# Fitting a minibinder to a fungal dehydrogenase-like domain

This site poses a problem of mixed chemistry. It offers hydrophobic side chains that need covering, a strand whose backbone can accept a hydrogen-bonding partner, and charged groups that are costly to bury unpaired. The target is an alcohol dehydrogenase-like N-terminal domain-containing protein from Fusarium oxysporum, and the binder has 89 residues. However plausible they seem, all structures and binding effects here are computed, not measured.

Target sequence: MSNRYRKVVIPRYGDASVLEIVEDTLAAPASGHVQVAPIYAVFSGADINMRRGVYPSQQKPPLTPGYCLVSTVKANGTDSNTFKPGDIVACLTKYDAQAELVNLSQKHLIPVPASLDLQQVTALVLDWSTSLLR

Starting binder: GEESDDDDDDDDDGLIEILSPSLKEVFQEVGKNGLNIEELKKLKKDVIERSLKKAKTSRPKPGYSYILPFPSEDVLKEIIRIQAQIDAQ

The predicted pose of the binder on its target:
């Protein structure tokens, strides 16, 4: 059993030619964790800065960028009972969101009310996430 | 194990734990009141400022942003293509 998925990888600092799309296998979510599938990919000037190594506190390459997501829940880990598959959630991830699947701690997931415009929600979440960039 | 930088002074997890409730607050206010665009922008600004003051930090502004729909259609390739176009400017 495996969940094949693709992600963007910055394997080293540089211009856009360094960027790769990598196929990988995502483990089942651990206890307290949830597997989600992003509904939108989010990109900003901060991703370029991260690729160029501008932020002193950033994780060093190789890394997958994407500092926030609005996503559909796909699977729960054991004892992960807060959300159910099909739920829409937001998260401030700092990394890893430019991927087709992500495992995240359920403690960091924010339920998104069904009445909201998900593109507008994603823009708000993106603005919050820029506070993580230093 | 070995000590890592992110454990000691880790503003990332601390910032996420401070900022995530403020974002939930915004979702609740928008859902409750049906705010118009100008009210939403003001609420967002006020909530973000409160959260950053609590975290004792300021966020850099990225200058531009793109929100691209999944699924598929090679949205990840599009992210890379846009970066190449921006670099070429």
């Amino acid at each position: 059993m495996s969940n094949r998925y693709r992600k963007v990888v910055i394997p080293r600092y540089g211009d856009a030619s360094v960027l790769e799309i990598v196929e990988d296998t995502l483990a089942a979510p651990a206890s307290g964790h949830v597997q989600v599938a992003p509904i939108y990919a989010v990109f900003s000037g901060a991703d370029i800065n991260m690729r160029r190594g501008v932020y002193p506190s950033q994780q060093k390459p190789p890394l997958t960028p994407g500092y926030c997501l609005v996503s559909t829940v796909k699977a729960n880990g054991t004892d992960s009972n807060t959300f159910k598959p099909g739920d829409i959630v937001a998260c401030l991830t700092k990394y890893d969101a430019q991927a087709e699947l992500v495992n995240l701690s359920q403690k960091h997931l924010i339920p998104v009310p069904a009445s909201l415009d998900l593109q507008q929600v994603t823009a708000l979440v993106l603005d919050w996430s820029t506070s993580l960039l230093r | 194990g070995e000590e890592s930088d992110d454990d000691d002074d880790d503003d990332d997890d601390g910032l996420i734990e401070i900022l995530s409730p403020s974002l939930k607050e915004v979702f609740q206010e928008v859902g409750k009141n049906g705010l118009n665009i100008e009210e939403l922008k003001k609420l967002k600004k006020d909530v973000i400022e409160r959260s950053l003051k609590k975290a004792k930090t300021s966020r850099p502004k990225p200058g531009y942003s793109y929100i691209l729909p999944f699924p598929s259609e090679d949205v990840l390739k599009e992210i890379i293509r846009i970066q190449a176009q921006i670099d070429a400017q």

In the starting model, the binder's first two helices gather around target Trp128, its strand pairs with target Ala41 and Phe43, and its third helix runs from target Arg6 toward Arg51. Mutations always refer to the binder. Each variant is built on the running best and compared with it.

## Variant 1

p.Glu17Thr + p.Leu76Gly + p.Asp87Gln is predicted to bind worse, and no reliable pose emerges. Binder Glu17 has no steady contact to lose, but Leu76 rests on target Arg6, Lys7, Val8 and Ile21, and Asp87 forms salt bridges with target Arg51 and Arg52. Glycine removes packing and tends to loosen helices, while glutamine removes the charge. Either could be costly.

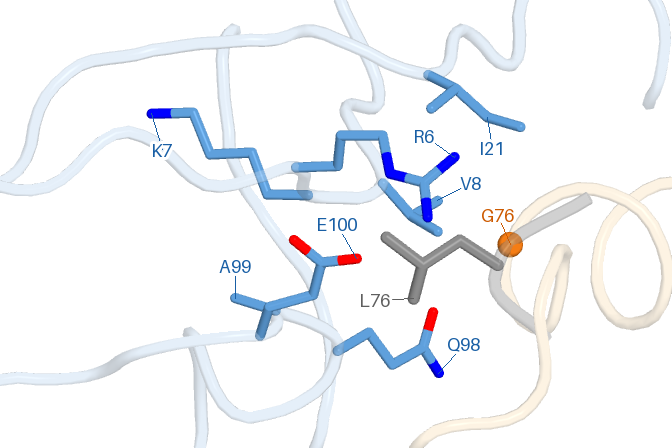
p.Leu76Gly near target Arg6, Val8 and Ile21, with the old side chain gray, the new one orange and target residues blue. Only one of the repeated predictions is pictured each time, with dashes for its possible hydrogen bonds; the text counts only contacts that most of the models share.

## Variant 2

p.Asp11Glu + p.Leu19Lys + p.Ile80Trp is disfavored by the calculation, which cannot place it with confidence. Binder Asp11 lies off the interface. Lysine brings a charge to where binder Leu19 covers target Trp128, and tryptophan may be too bulky for Ile80's place against target Leu19 and Ile21.

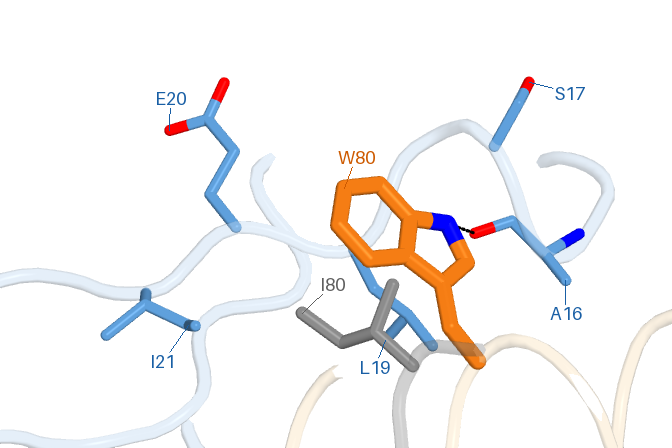
p.Ile80Trp beside target Leu19, Glu20 and Ile21.

## Variant 3

p.Ile16Lys + p.Phe27Tyr + p.Leu76Asp is a poorer predicted binder, with an uncertain pose. All three replace nonpolar contacts: binder Ile16 on target Leu132, Phe27 on target Ile110, Pro113 and Val121, and Leu76 on the patch around target Val8. Burying charges or a hydroxyl without partners could explain the loss.

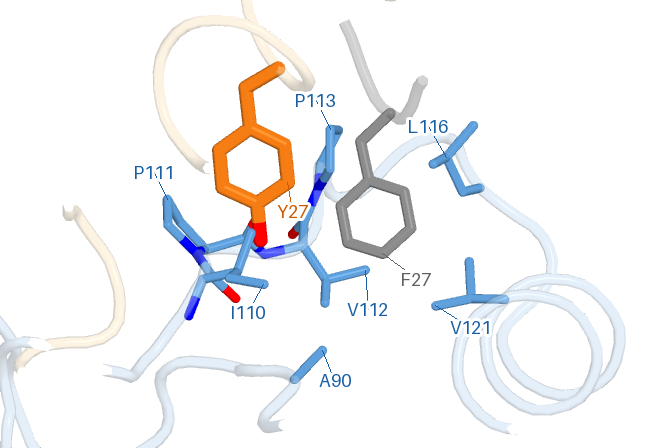
p.Phe27Tyr, laid onto the earlier design's pose, near target Ile110, Pro113 and Val121.

## Variant 4

p.Gly31Arg + p.Ile48Met + p.Phe70Met is predicted to bind better and becomes the running best. Binder Arg31 makes no steady contact, and Met48 only grazes target Gln120, whereas isoleucine lay on target Trp128. Binder Met70 keeps the backbone hydrogen bond to target Ile39 but gives up the ring's broad packing.

The pose shifts. Binder Pro71 gains target Pro38 and Tyr40, Pro69 trades packing on target Tyr40 for a backbone bond to Ala41, and Tyr64 draws away from target Ser44 and Gly45. Longer strand pairing may help, though no single mutation can take the credit.

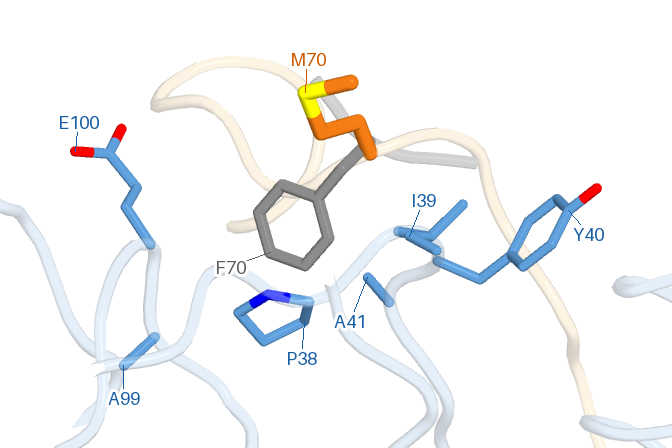
p.Phe70Met beside target Pro38, Ile39, Tyr40 and Ala41.

## Variant 5

p.Leu23Lys + p.Tyr64Gln + p.Met70Trp is predicted to bind far worse and yields no dependable pose. Binder Tyr64 has little contact to lose at this stage. Likelier causes are the charge replacing Leu23 against target Trp128 and the large ring at binder position 70, beside the backbone bond to target Ile39.

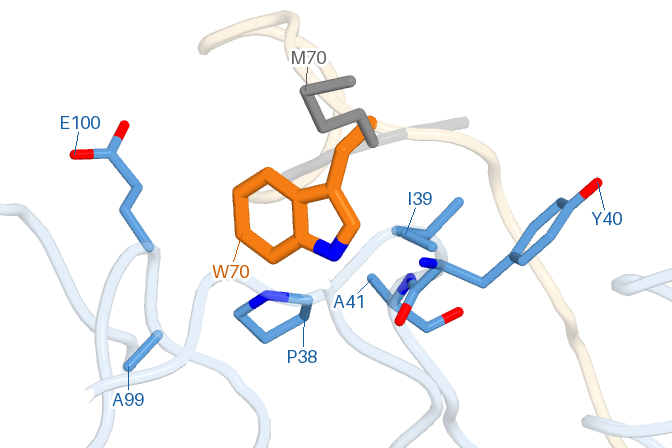
p.Met70Trp near target Pro38, Ile39 and Tyr40.

## Variant 6

p.Tyr64His + p.Ile67Val + p.Glu73Ile is strongly disfavored by the calculation, and its placement is unresolved. Valine shortens the binder side chain that reaches target Tyr40, Thr122 and Ala123. Isoleucine removes an acid next to target Arg6, and histidine alters a position only lightly touching target Phe43 and Ser44. Their effects cannot be separated.

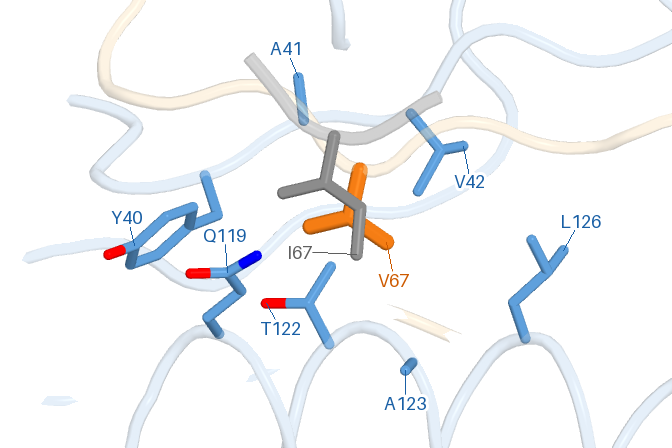
p.Ile67Val near target Tyr40, Thr122 and Ala123.

## Variant 7

p.Met70Tyr alone makes a much poorer predicted binder, without a trustworthy pose. Binder Met70 bonds to target Ile39 through its backbone, which tyrosine could also do, so the side chain is the suspect. Phenylalanine fitted here at the start, so the trouble may be the added hydroxyl, or a ring crowding Pro71 in the shifted pose.

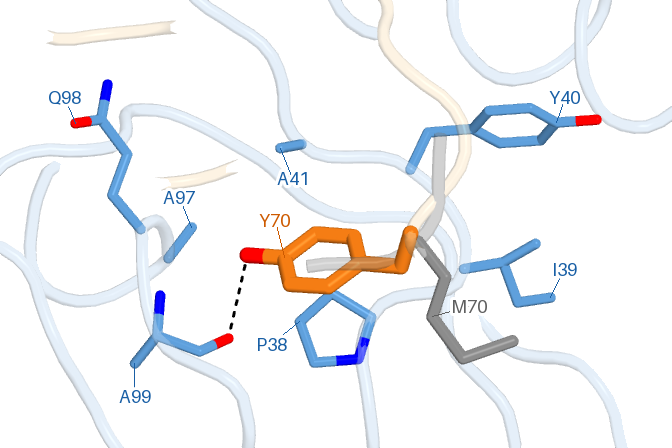
p.Met70Tyr beside target Pro38, Ile39, Tyr40 and Ala41.

## Variant 8

p.Pro71Asp is predicted to bind about equally well and is not kept. Binder Pro71 lies against target Pro38, Tyr40, Ala41, Ala99 and Glu100, whereas aspartate merely brushes target Ile39. The pose moves, costing binder Pro69 its backbone bond and Glu73 its contact with target Arg6. Binder Met70 takes over target Pro38, Tyr40 and Ala41, which probably compensates.

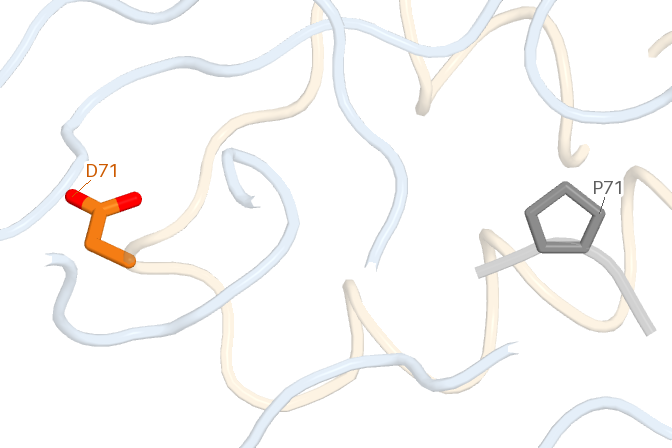
p.Pro71Asp, with the old binder laid onto the new pose and no target residue close enough to draw.

## Variant 9

For p.Ile18Ser + p.Ala55Phe + p.Ser72Lys, predicted binding is far worse and the pose is uncertain. Binder Ile18 and Ala55 have no steady target contact, and Ser72 only skims target Glu100, so the contacts do not explain this result.

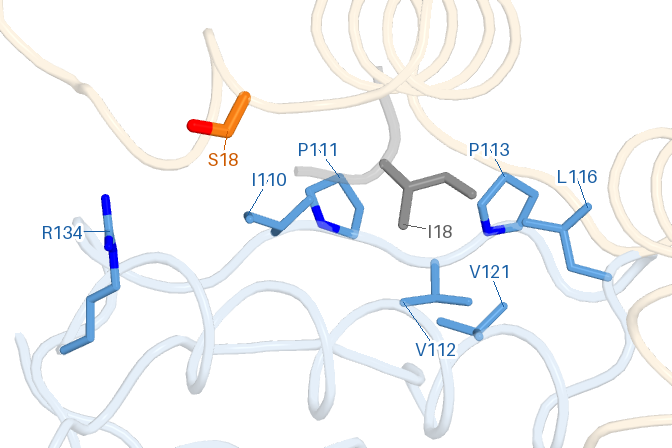
p.Ile18Ser, laid onto the earlier design's pose, with target Ile110, Pro113 and Val121.

## Variant 10

p.Leu15Tyr + p.Leu23Lys + p.Leu35Met is heavily disfavored, and the calculation finds no convincing arrangement. Of these binder positions, only Leu23 steadily touches the target, at Trp128. Lysine here also accompanied the large loss in variant 5, suggesting that this spot suits a hydrocarbon side chain, although neither variant isolates it.

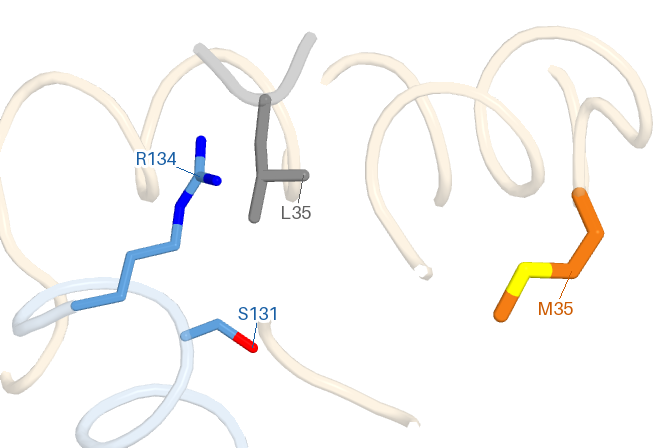
p.Leu35Met, laid onto the earlier design's pose, near target Ser131 and Arg134.

## Variant 11

p.Leu19Phe leaves predicted binding essentially unchanged, so the running best stands. Binder Leu19 has no steady contact in the current pose, and phenylalanine just reaches target Leu92. Binder Lys41 gains target Leu116 while Leu23 loses target Trp128, an exchange that may cancel out.

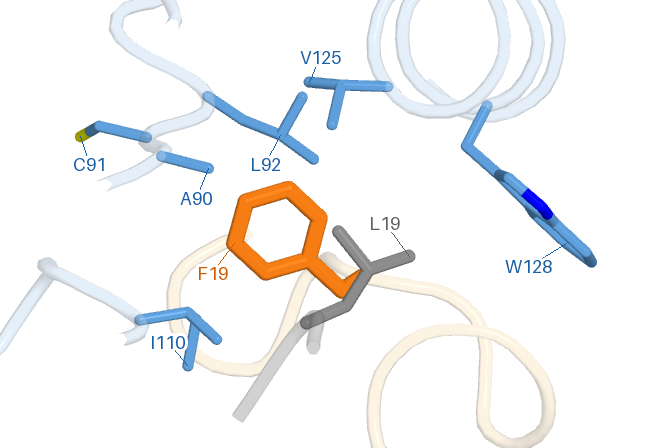
p.Leu19Phe near target Leu92, Ile110, Val125 and Trp128.

## Variant 12

p.Ile18Ser + p.Val47Tyr + p.Met48Lys is neither favored nor disfavored by the calculation and is set aside. In the shifted pose, none of the new residues steadily touches the target. Binder Val47's contact with target Asp127 and Met48's slight one with target Gln120 thus seem dispensable here. Tolerance of Ser18 also points suspicion toward the other mutations in variant 9.

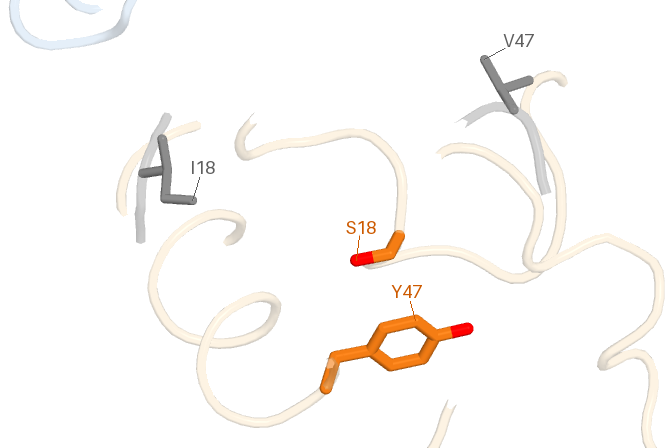
p.Val47Tyr and p.Ile18Ser, with the old binder laid onto the new pose and no target residue near enough to show.

## Variant 13

p.Glu17Tyr + p.Phe27Trp + p.Ala84Phe is a far poorer predicted binder. Binder Tyr17 stays off the target, but the other rings add packing where there was little: Trp27 on target Leu92, Ile110, Val125 and Trp128, and Phe84 on target Ala16 and Ser17.

As the pose shifts, however, binder Leu23 leaves target Trp128, Pro71 leaves target Tyr40, and Pro69 loses its backbone bond to target Ala41. The added bulk may displace more useful interactions than it creates.

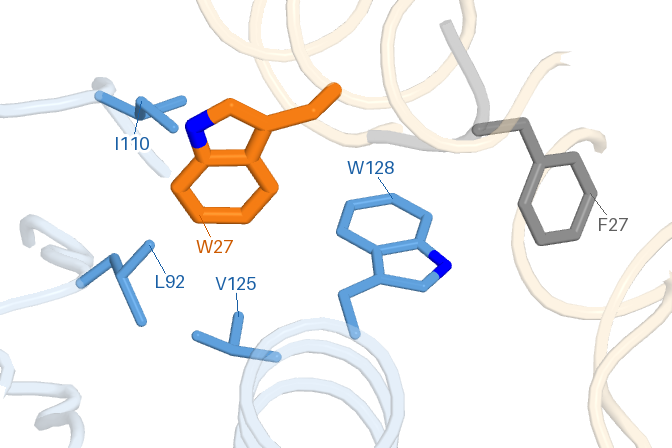
p.Phe27Trp, with the old binder laid onto the new pose, among target Leu92, Ile110, Val125 and Trp128.

## Variant 14

p.Phe27Glu + p.Ile67Phe + p.Leu76Val is predicted to bind much worse, and the model settles on no clear pose. Glutamate puts a charge near target Trp128, phenylalanine may overfill binder Ile67's niche at target Tyr40, Thr122 and Ala123, and valine shortens the reach toward target Val8 and Ile21. Any of these could contribute.

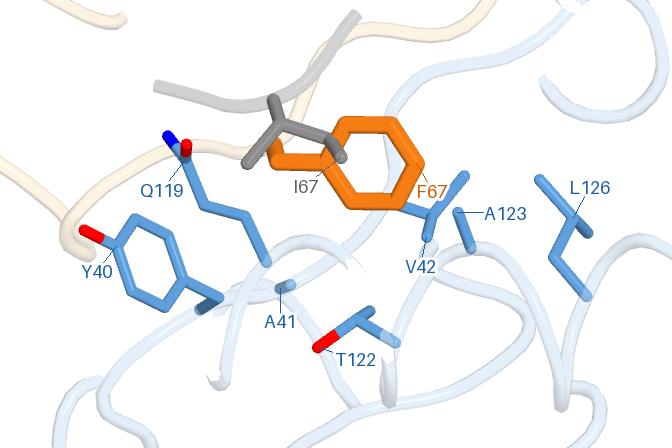
p.Ile67Phe near target Tyr40, Thr122 and Ala123.

## Variant 15

p.Val26Leu + p.Pro71Thr + p.Ile80Val is disfavored by the calculation. Binder position 26 moves from target Trp128 to Leu124, and Val80 still meets target Leu19 and Ile21. Binder Thr71 loses proline's packing, Pro69 loses its backbone bond, and Met70 fills in. A similar rearrangement was neutral in variant 8, so the cost may lie at position 26 or 80.

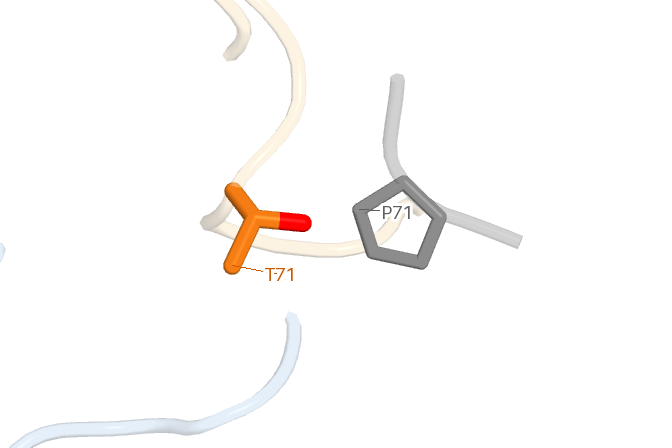
p.Pro71Thr, with the old binder laid onto the new pose and no target residue within drawing range.

## Variant 16

p.Ile16His + p.Ser22Gly + p.Gln83Ser is predicted to bind far better and takes over as the running best. Binder positions 16 and 22 had no steady contacts, but His16 now rests on target His108 and Gly22 brushes target Trp128. Binder Ser83 keeps only light contacts where glutamine packed on target Leu19, Phe43 and Ile48 and hydrogen-bonded to Arg51.

In the new pose, binder Leu15 reaches target Leu92, and Leu19 regains its packing and backbone hydrogen bond with target Trp128. Smaller side chains may let the helices seat more closely, but the gain belongs to the set.

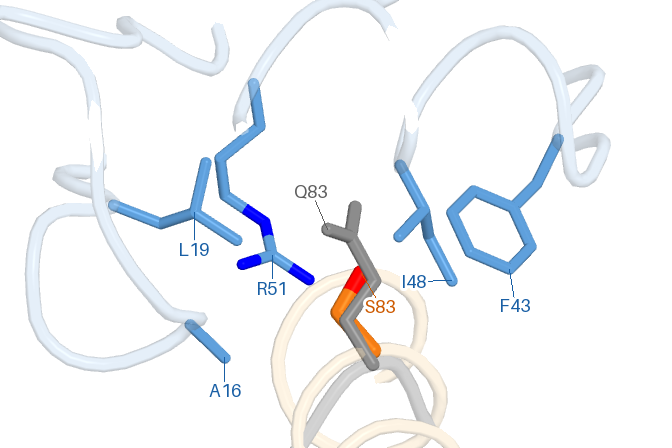
p.Gln83Ser near target Leu19, Phe43, Ile48 and Arg51.

## Variant 17

p.Tyr64Pro gives a poorer predicted binder. Binder Tyr64 now covers target Ser44, Gly45 and Ile48, while proline keeps only the packing and backbone bond with Gly45. Nearby, binder Arg59 gains a salt bridge to target Asp127 but loses its hold on target Tyr55 and Leu133. Losing the ring and reshaping the adjacent loop apparently outweigh the new contacts.

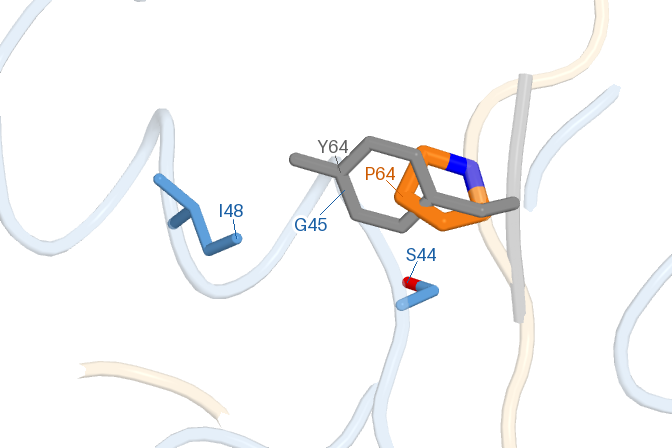
p.Tyr64Pro beside target Ser44, Gly45 and Ile48.

## Variant 18

p.Leu68Arg + p.Glu73Ala + p.Ile86Leu is strongly disfavored by the calculation. Binder Ala73 still meets target Arg6, though without a complementary charge, and Leu86 keeps target Phe43 and Ile48. Binder Arg68 retains its backbone bond to target Ala41 but loses the packing there. Binder Ile67, Pro69 and Pro71 also shed contacts, suggesting a loosened strand.

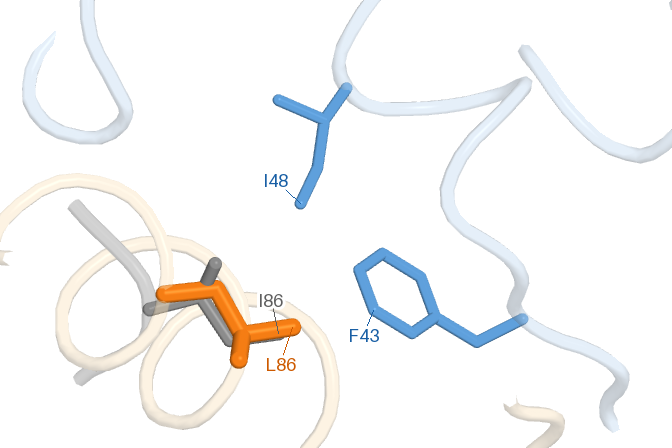
p.Ile86Leu against target Phe43 and Ile48.

## Variant 19

p.Lys24Arg is predicted to bind better and is carried forward. Like lysine, binder Arg24 lies along target Ile110, but it adds hydrogen bonds to the backbone of target Lys107 and Leu109. Its broad guanidinium group can serve several carbonyl oxygens at once, which plausibly explains the gain.

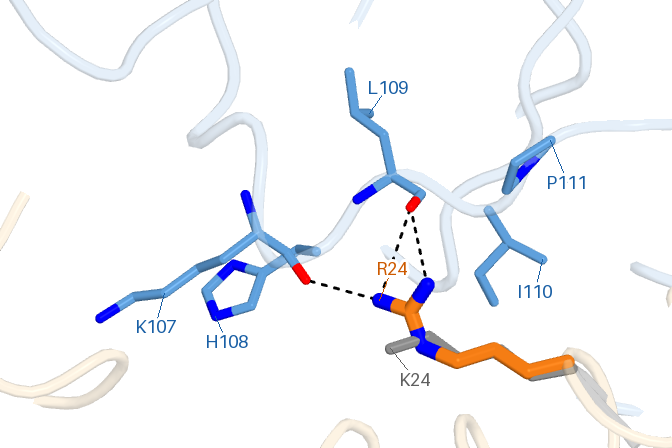
p.Lys24Arg near target Lys107, Leu109 and Ile110.

## The resulting design

The best design overall combines the mutations of variants 4, 16 and 19. It has a confidently modelled interface and is predicted to bind far better than the start.

Final binder: GEESDDDDDDDDDGLHEILSPGLREVFQEVRKNGLNIEELKKLKKDVMERSLKKAKTSRPKPGYSYILPMPSEDVLKEIIRISAQIDAQ

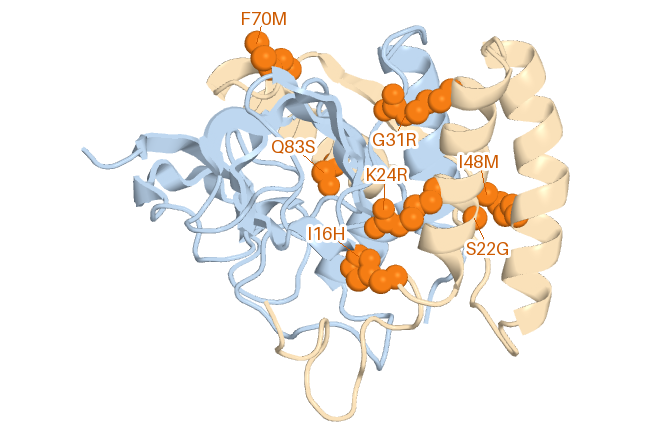
The whole final complex, with the target pale blue, the binder pale orange and side chains that differ from the start as orange spheres.

## What the target wants from a binder

The predictions favor nonpolar cover for target Trp128 and the patch around Ile110 and Val121, supplied by binder Leu19, Leu23, Val26 and Phe27. At its rim, arginine at binder position 24 is preferred over lysine, apparently for its bonds to the target backbone.

They also favor a binder strand paired with the target from Ile39 to Gly45, with a ring at binder position 64, aliphatic residues at 67 and 68, and methionine rather than tyrosine at 70. Along the third helix, the favored design keeps aliphatic Leu76, Ile80 and Ile86 against target Val8, Ile21 and Phe43, with small, polar Ser83 and acidic Asp87 facing target Arg51.

The predictions argue against tyrosine at binder position 70 and proline at 64. Charges on the hydrophobic faces, shortening Leu76, and bulky additions that displace existing contacts also look unfavorable, although that evidence comes from combined mutations.